Nanobody variants against Brachybacterium cysteine--tRNA ligase

Target sequence: MDRQPFPLLIAWDYVLITEWYDGESYQEGPEPLLVIPASLAQALEQWSGEMGDAYADETGAVNPSRAEAHALDVRFDELVDDLRAEGFDVVQGDKWWRGR

Starting nanobody (numbered sequentially, like the target): QVQLQESGGGLVQAGGSLRLSCAASGRTSGIDLMGWFRQAPGKEREFVAAVDLGDGVTYNADSVKGRFTISRDNAKNTVSLQMNSLKPEDTAVYYCAAMKRLSRGVVTDVYWGQGTQVTVSS

Structure prediction before any mutation:
């Protein structure tokens, strides 16, 4: 049974982004509702908060250490993998913060 | 935590109607939607209908559009599902759900009722 009409975009831009995505635009409220396990949703929110702390200086004058940035990027990858392991079709958002 | 109290299930002949109700109590301040899912024997649980408690927008699965209507009662923490033109394929355990929204069409932190059996005989 096809669980999703479109992929779920997981991205970050100083807030966690979780939206339906067809590669061109965000989709309006699809049916059926998609249920994400609470533990994964909590982990995504925690990662988003840690990203916000690490990249709090939006000017880019102050950045996380290379080790800290790497660890956050690895956690992002792992969370996307966890969603895919639960059977979700996920598009992982660009790590735009790496170009700062 | 949120407690959900369901009522209204039962046995009905094809073409008939039933009305399910669900009341939420307890810590409801994080709940964005209430609605219904169902699970027939040998099938995965599937979405039926939901209503956004903030703006009143309703969502319906294609399989029930035009036949099922979800509504909020005056108490705010109560939703009802009016099921008309029932078919044998509507036979399932119906679960009330209270949901937190992550984004449009995506929910989490689901609290479930115990389920109520709906049986539609031909």
């Amino acid at each position: 049974m096809d669980r999703q009409p479109f992929p779920l975009l997981i991205a970050w831009d100083y807030v966690l982004i979780t939206e339906w995505y067809d590669g061109e635009s965000y989709q309006e409220g699809p049916e059926p509702l998609l249920v994400i396990p609470a533990s994964l949703a909590q982990a995504l929110e925690q990662w988003s908060g840690e990203m916000g702390d690490a990249y709090a200086d939006e000017t880019g004058a102050v950045n996380p250490s290379r080790a800290e940035a790497h660890a956050l990027d690895v956690r992002f990858d792992e969370l996307v993998d966890d969603l895919r392991a639960e059977g979700f079709d996920v598009v992982q958002g660009d790590k735009w913060w790496r170009g700062r | 935590q949120v407690q959900l109290q369901e009522s209204g299930g039962g046995l009905v002949q094809a073409g008939g109607s039933l009305r399910l109700s669900c009341a939420a109590s307890g810590r409801t301040s994080g709940i964005d939607l209430m609605g219904w899912f169902r699970q027939a024997p040998g099938k995965e649980r599937e979405f039926v209908a939901a209503v956004d408690l903030g703006d009143g927008v309703t969502y319906n699965a294609d399989s029930v559009k035009g036949r099922f209507t979800i509504s909020r009662d005056n108490a705010k923490n109560t939703v009802s599902l009016q099921m008309n033109s029932l078919k044998p394929e509507d036979t399932a355990v119906y679960y009330c759900a209270a949901m937190k929204r992550l984004s449009r069409g995506v929910v989490t932190d689901v609290y479930w009722g115990q389920g109520t059996q709906v049986t539609v005989s031909s």

All structures and changes in binding described here were predicted by computation, and none was checked by experiment.

1. Y59R in CDR2, with L102K and V106I in CDR3, weakened predicted binding, and the starting design remained the baseline. Binder L102 had rested against target I36 and A41, V106 against target W20, L34 and I36, and Y59 had grazed target E31. The variant could not be placed reliably. A charged lysine may have suited the nonpolar patch poorly, but the substitutions were not separated.

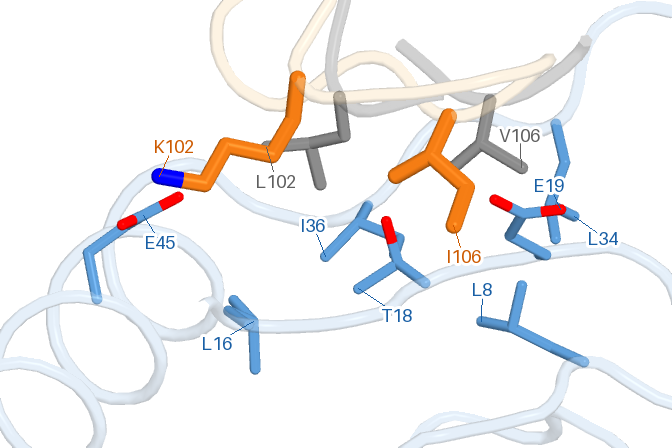
V106I and L102K laid onto the earlier pose near target L16, T18, L34 and I36, with old side chains gray, new ones orange and target residues blue. Only one of the repeated predictions is pictured each time, with dashes for its possible hydrogen bonds; the text counts only contacts that most of the models share.

2. L102V with V106I outperformed the baseline in silico and replaced it. The shorter V102 kept target A41 but lost I36, while I106 exchanged target W20 and L34 for T18 and held I36. Binder S103 and R104 each lost a hydrogen bond, so the contacts did not readily explain the gain. Since V106I appeared here too, the previous loss more likely came from Y59R or L102K.

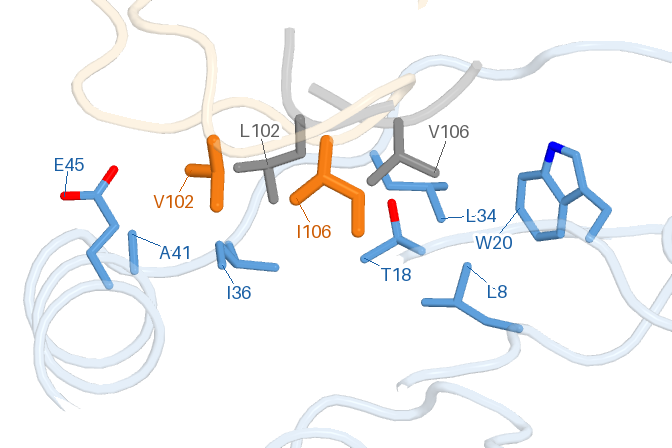
V106I and L102V near target T18, W20, L34, I36 and A41.

3. Y59D scored below the baseline and was dropped. The tyrosine had by now settled against L33 in a target loop, whereas the aspartate variant had no dependable binding geometry. A carboxylate was probably a poor partner for that leucine, and nearby target E31 may have repelled it.

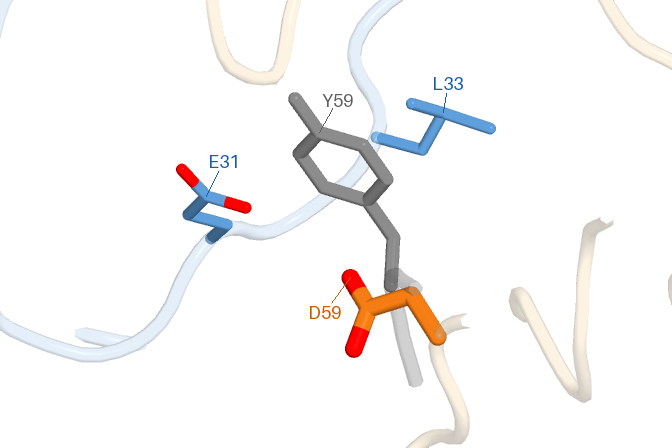
Y59D beside target E31 and L33.

4. With V102L, S103G and D109P in CDR3, predicted binding was stronger, and all three were carried forward. The nanobody shifted on the target, and the restored L102 reached beyond A41 to strand residue L16 and helix residues L44 and E45. G103 gave up the serine's hydrogen bond to target T18. P109 lay against target V35, where the aspartate had only brushed A38, and binder M99 lost target L33. Broader nonpolar contact plausibly helped, though no single substitution could be credited.

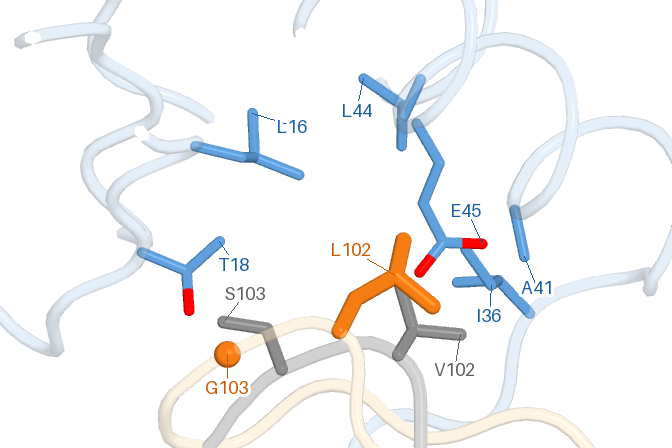
V102L and S103G near target L16, T18, A41, L44 and E45.

5. The modelled interface deteriorated with R101W, R104Y and I106L, which were discarded. W101 pressed more closely on target L33, and L106 added target W20, L34 and F88 to its neighbours. However, Y104 lacked the arginine's salt bridge to target E31, binder L102 lost target L44, and binder T108 lost its packing with target I36. The bulkier residues may have disturbed the seating of CDR3, but the cause was unresolved.

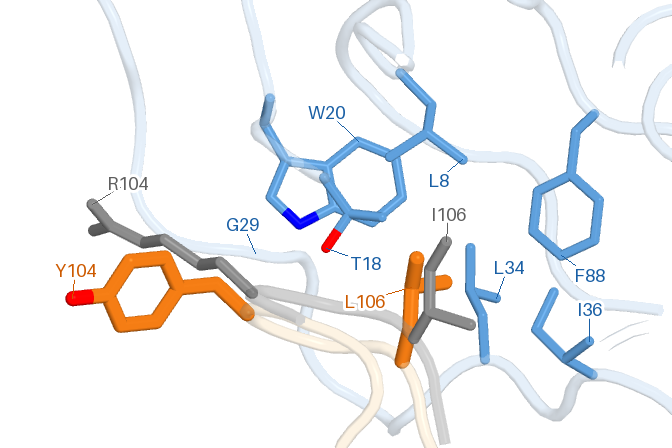
I106L and R104Y near target L8, T18, W20, L34, I36 and F88.

6. T108F scored above the baseline and became the new one. The threonine had hydrogen-bonded to the backbone of target I36 and A38 and touched I36, A38 and A41, where a strand leads into a helix. Phenylalanine covered the same residues without those bonds. This suggested that a broad nonpolar ring was worth more on this patch than the polar contacts it replaced.

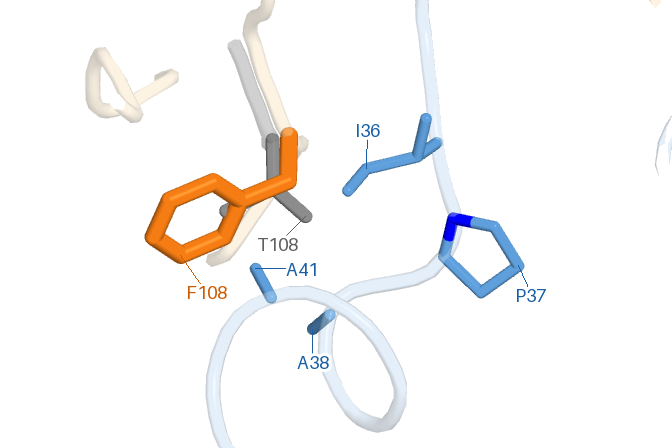
T108F against target I36, P37, A38 and A41.

7. I106V with V107Y strengthened predicted binding, and both were kept. V106 retained target L8 and I36 but released T18. Y107 lost the valine's contact with target V35, yet still met L33 and preserved the backbone pairing with target strand residues L34 and I36. Binder R104 gained a backbone hydrogen bond to target W20, while binder F47 and L102 each lost some packing. These mixed changes left the source of the gain unclear.

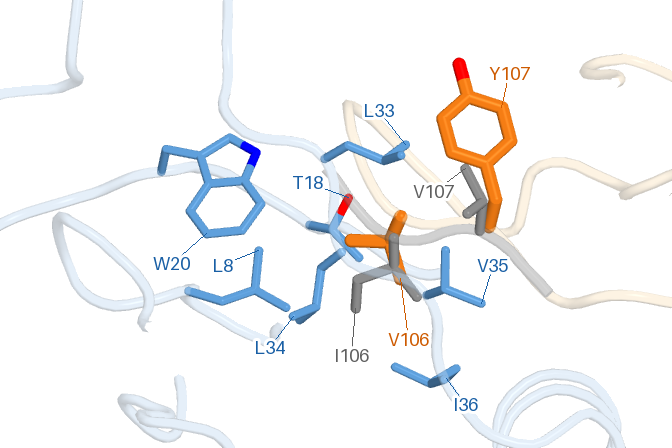
I106V and V107Y along target L8, L33, L34, V35 and I36.

8. Y59V with G103N underperformed in silico, leaving the baseline unchanged. V59 still contacted target L33. N103 made hydrogen bonds to target T18 and the L16 backbone, where glycine had hardly made contact, but binder R104 lost its bond to target W20. The new side chain may have pulled the loop out of position, although Y59V could also have contributed.

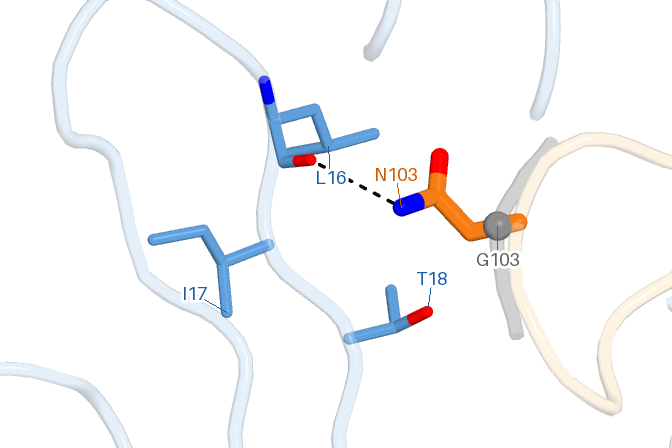
G103N beside target L16, I17 and T18.

9. Predicted binding was weaker with Y59S and R104Q, and neither was kept. The small, polar S59 only skimmed target L33. R104 had formed a salt bridge with target E19 and further contacts with T18, W20, Q27 and E31, whereas Q104 had just a backbone bond to T18. Binder V106 also lost target L8, though L102 gained T18 and I36. Either substitution could have been responsible.

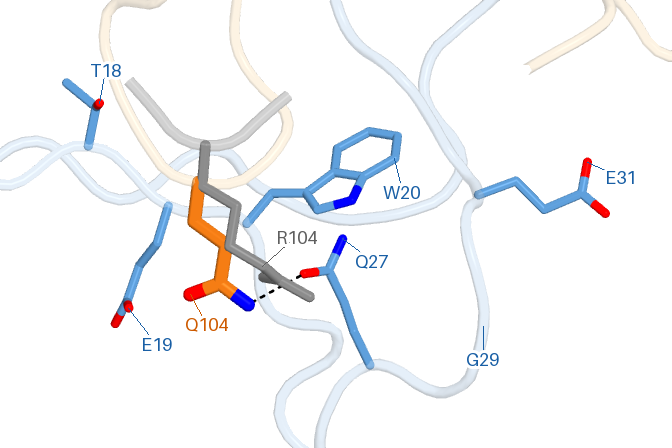
R104Q near target T18, E19, W20, Q27 and E31.

10. Y59D with F108I scored far below the baseline and was rejected. Y59 had covered target L33, and F108 target I36, A38 and A41, but the variant gave no trustworthy complex. Y59D alone had already been unfavorable in variant 3, so the cost of exchanging the ring for isoleucine could not be judged.

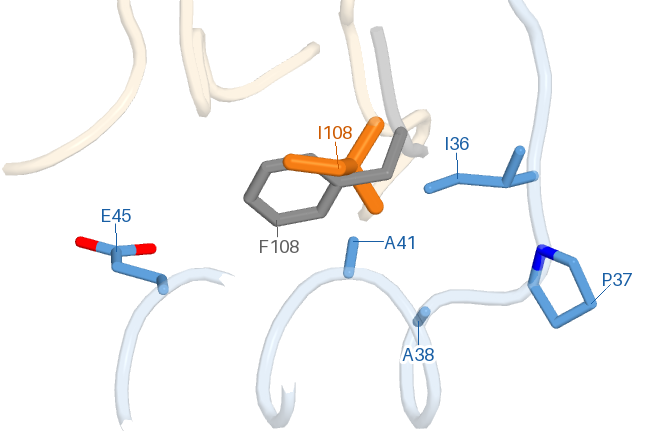
F108I near target I36, A38, A41 and E45.

11. Y107F weakened predicted binding, so the tyrosine stayed. Phenylalanine kept both the contact with target L33 and the backbone pairing with L34 and I36, and binder L102 gained target T18. The hydroxyl was the only chemical difference, and the contacts did not show why it mattered.

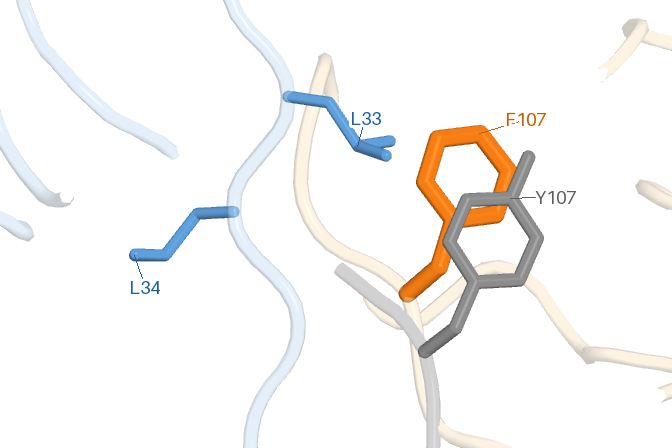
Y107F beside target L33 and L34.

12. V106I with F108T underperformed the baseline in silico and was set aside. I106 added target E19 and W20, and binder K100 gained a salt bridge to target E45. T108 recovered its hydrogen bonds to the target backbone but lost packing with A38, while binder L102 slipped off target L16 and E45. Given variant 6, removal of the ring was the likelier cause.

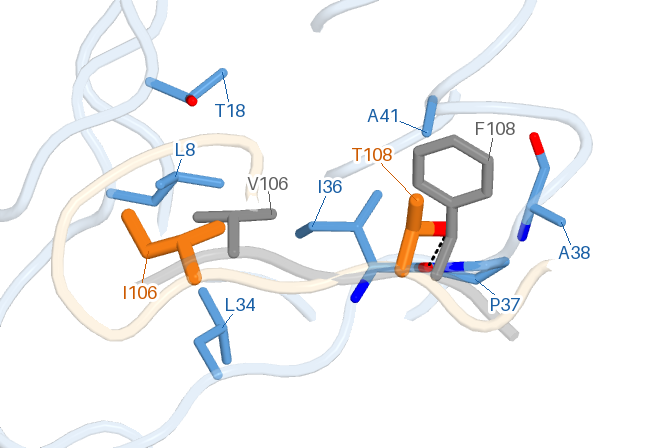
V106I and F108T near target L8, T18, I36, A38 and A41.

13. The modelled interface deteriorated sharply with G103S and F108T, and the baseline stood. S103 hydrogen-bonded to target T18, T108 bonded to the backbone of target I36 and A38, and the salt bridge from binder K100 to target E45 reappeared. Yet T108 packed only against A41, and binder L102 again lost target L16. Added polar contacts apparently did not make up for the lost nonpolar ones.

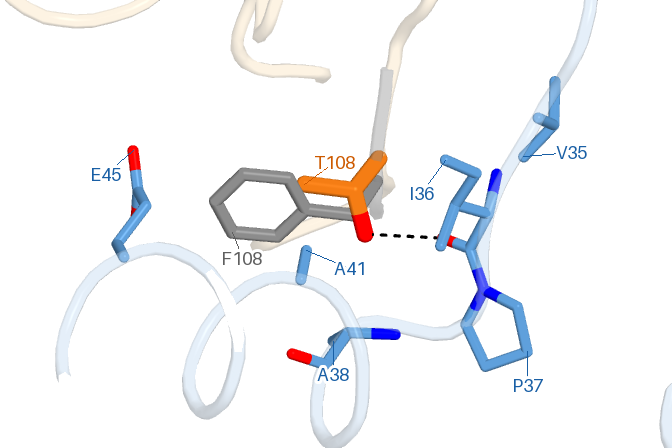
F108T near target I36, A38, A41 and E45.

14. P109I left predicted binding essentially unchanged and was not adopted. The proline had made only glancing contact with target V35, I36 and A38, while isoleucine sat more firmly on V35. Either nonpolar residue seemed adequate here.

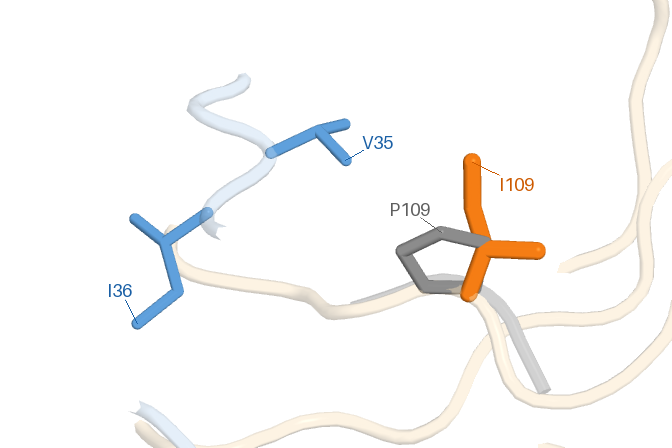
P109I beside target V35 and I36.

15. L33I in the binder's CDR1, with L102Y and G103N, gave much weaker predicted binding and was discarded. Binder I33, like the leucine before it, scarcely reached target L33. Y102 added target T18 and L44 and a hydrogen bond to E45, and N103 bonded to T18. Meanwhile, binder R104 lost its backbone bond to target T18, and V106 lost target L8. Enlarging two adjacent residues may have crowded the loop, but their effects were not isolated.

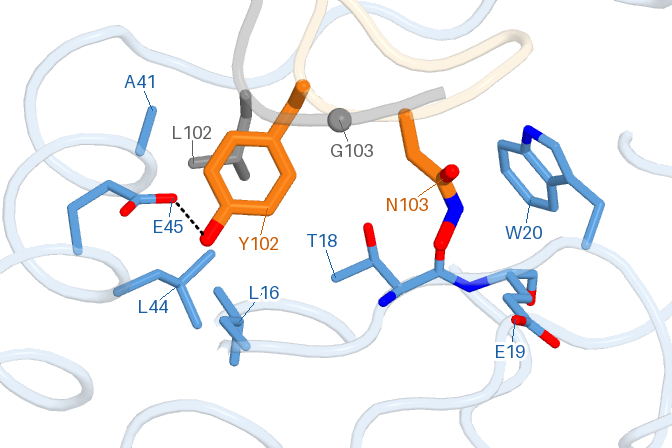
L102Y and G103N near target L16, T18, A41, L44 and E45.

16. Y59P scored about level with the baseline, which kept its tyrosine. Proline maintained the contact with target L33. This implied that nonpolar contact was sufficient at position 59 and that an aromatic ring was not required.

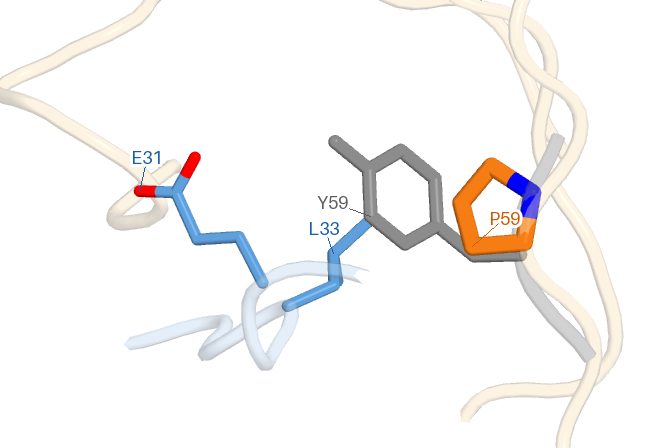
Y59P beside target E31 and L33.

17. The modelled interface improved with R104P, which entered the baseline. Proline kept the backbone hydrogen bond to target W20 but gave up the arginine's salt bridge with E19 and its contacts with T18, Q27 and E31. Binder L102 gained target T18. The charge was therefore dispensable, and proline may have helped by restricting CDR3 to a suitable shape, which tyrosine and glutamine would not do.

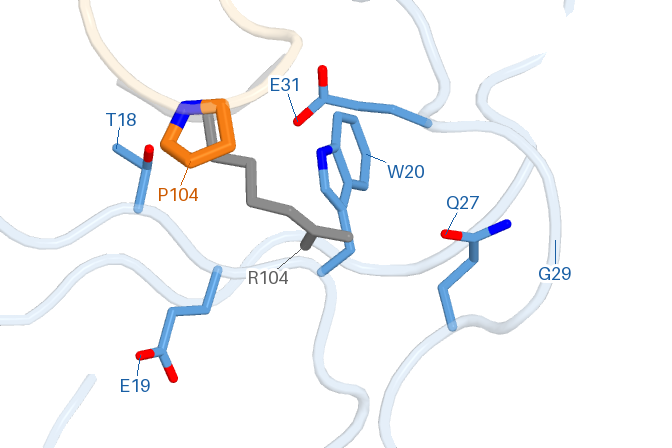
R104P near target T18, E19, W20, Q27 and E31.

18. F108S made predicted binding much weaker and was rejected. The ring had spanned target I36, A38, A41 and E45, whereas serine offered only hydrogen bonds to the I36 and A38 backbone. Packing was also lost between binder M99, L102 and V106 and target V35, L16 and W20, respectively. The ring thus appeared both to cover its own patch and to steady the rest of CDR3.

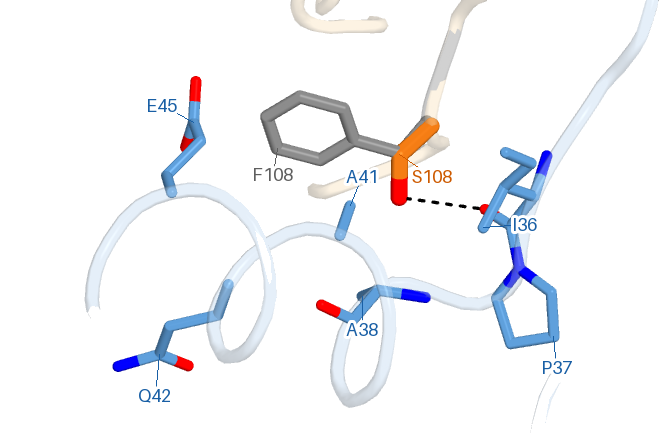
F108S near target I36, A38, A41 and E45.

The best design overall was variant 17, which differed from the start by S103G, R104P, V107Y, T108F and D109P. It far outperformed the starting nanobody in silico, and its interface was modelled with confidence.

Final sequence: QVQLQESGGGLVQAGGSLRLSCAASGRTSGIDLMGWFRQAPGKEREFVAAVDLGDGVTYNADSVKGRFTISRDNAKNTVSLQMNSLKPEDTAVYYCAAMKRLGPGVYFPVYWGQGTQVTVSS

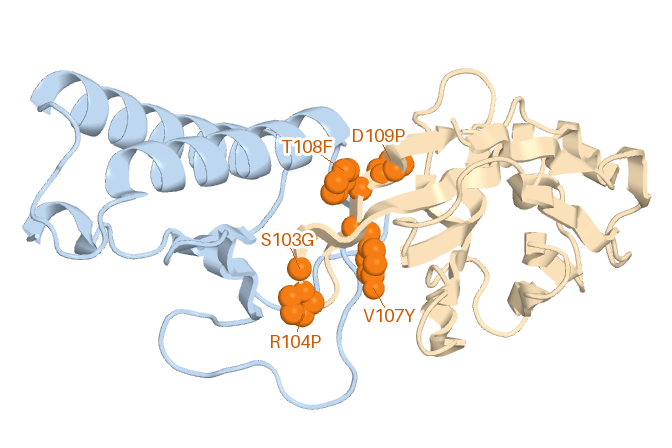
The final complex, with the target pale blue, the binder pale orange and side chains that differ from the start as orange spheres.

For this target, the predictions favored a CDR3 that paired its backbone with target L34 and I36, through binder G105 and Y107, and placed nonpolar side chains around that strand. The clearest preference was for phenylalanine at binder 108, over target I36, A38, A41 and E45. Leucine at 102 bridged target L16 and T18 to the helix, and valine at 106 met target L8, W20 and I36, though neither was tested alone. Proline was preferred to arginine at 104, and tyrosine to phenylalanine at 107. Binder F47 and Y59 covered target L33, and F37, M99 and P109 covered target V35, with proline tolerated at 59 and isoleucine at 109.

The predictions disfavored aspartate at 59 and small polar residues at 108. Lysine or tyrosine at 102, and replacement of G103 by serine or asparagine, also accompanied losses, but only in combination with other substitutions. Extra hydrogen bonds and salt bridges were no reliable sign of stronger predicted binding, particularly when they came at the expense of nonpolar packing.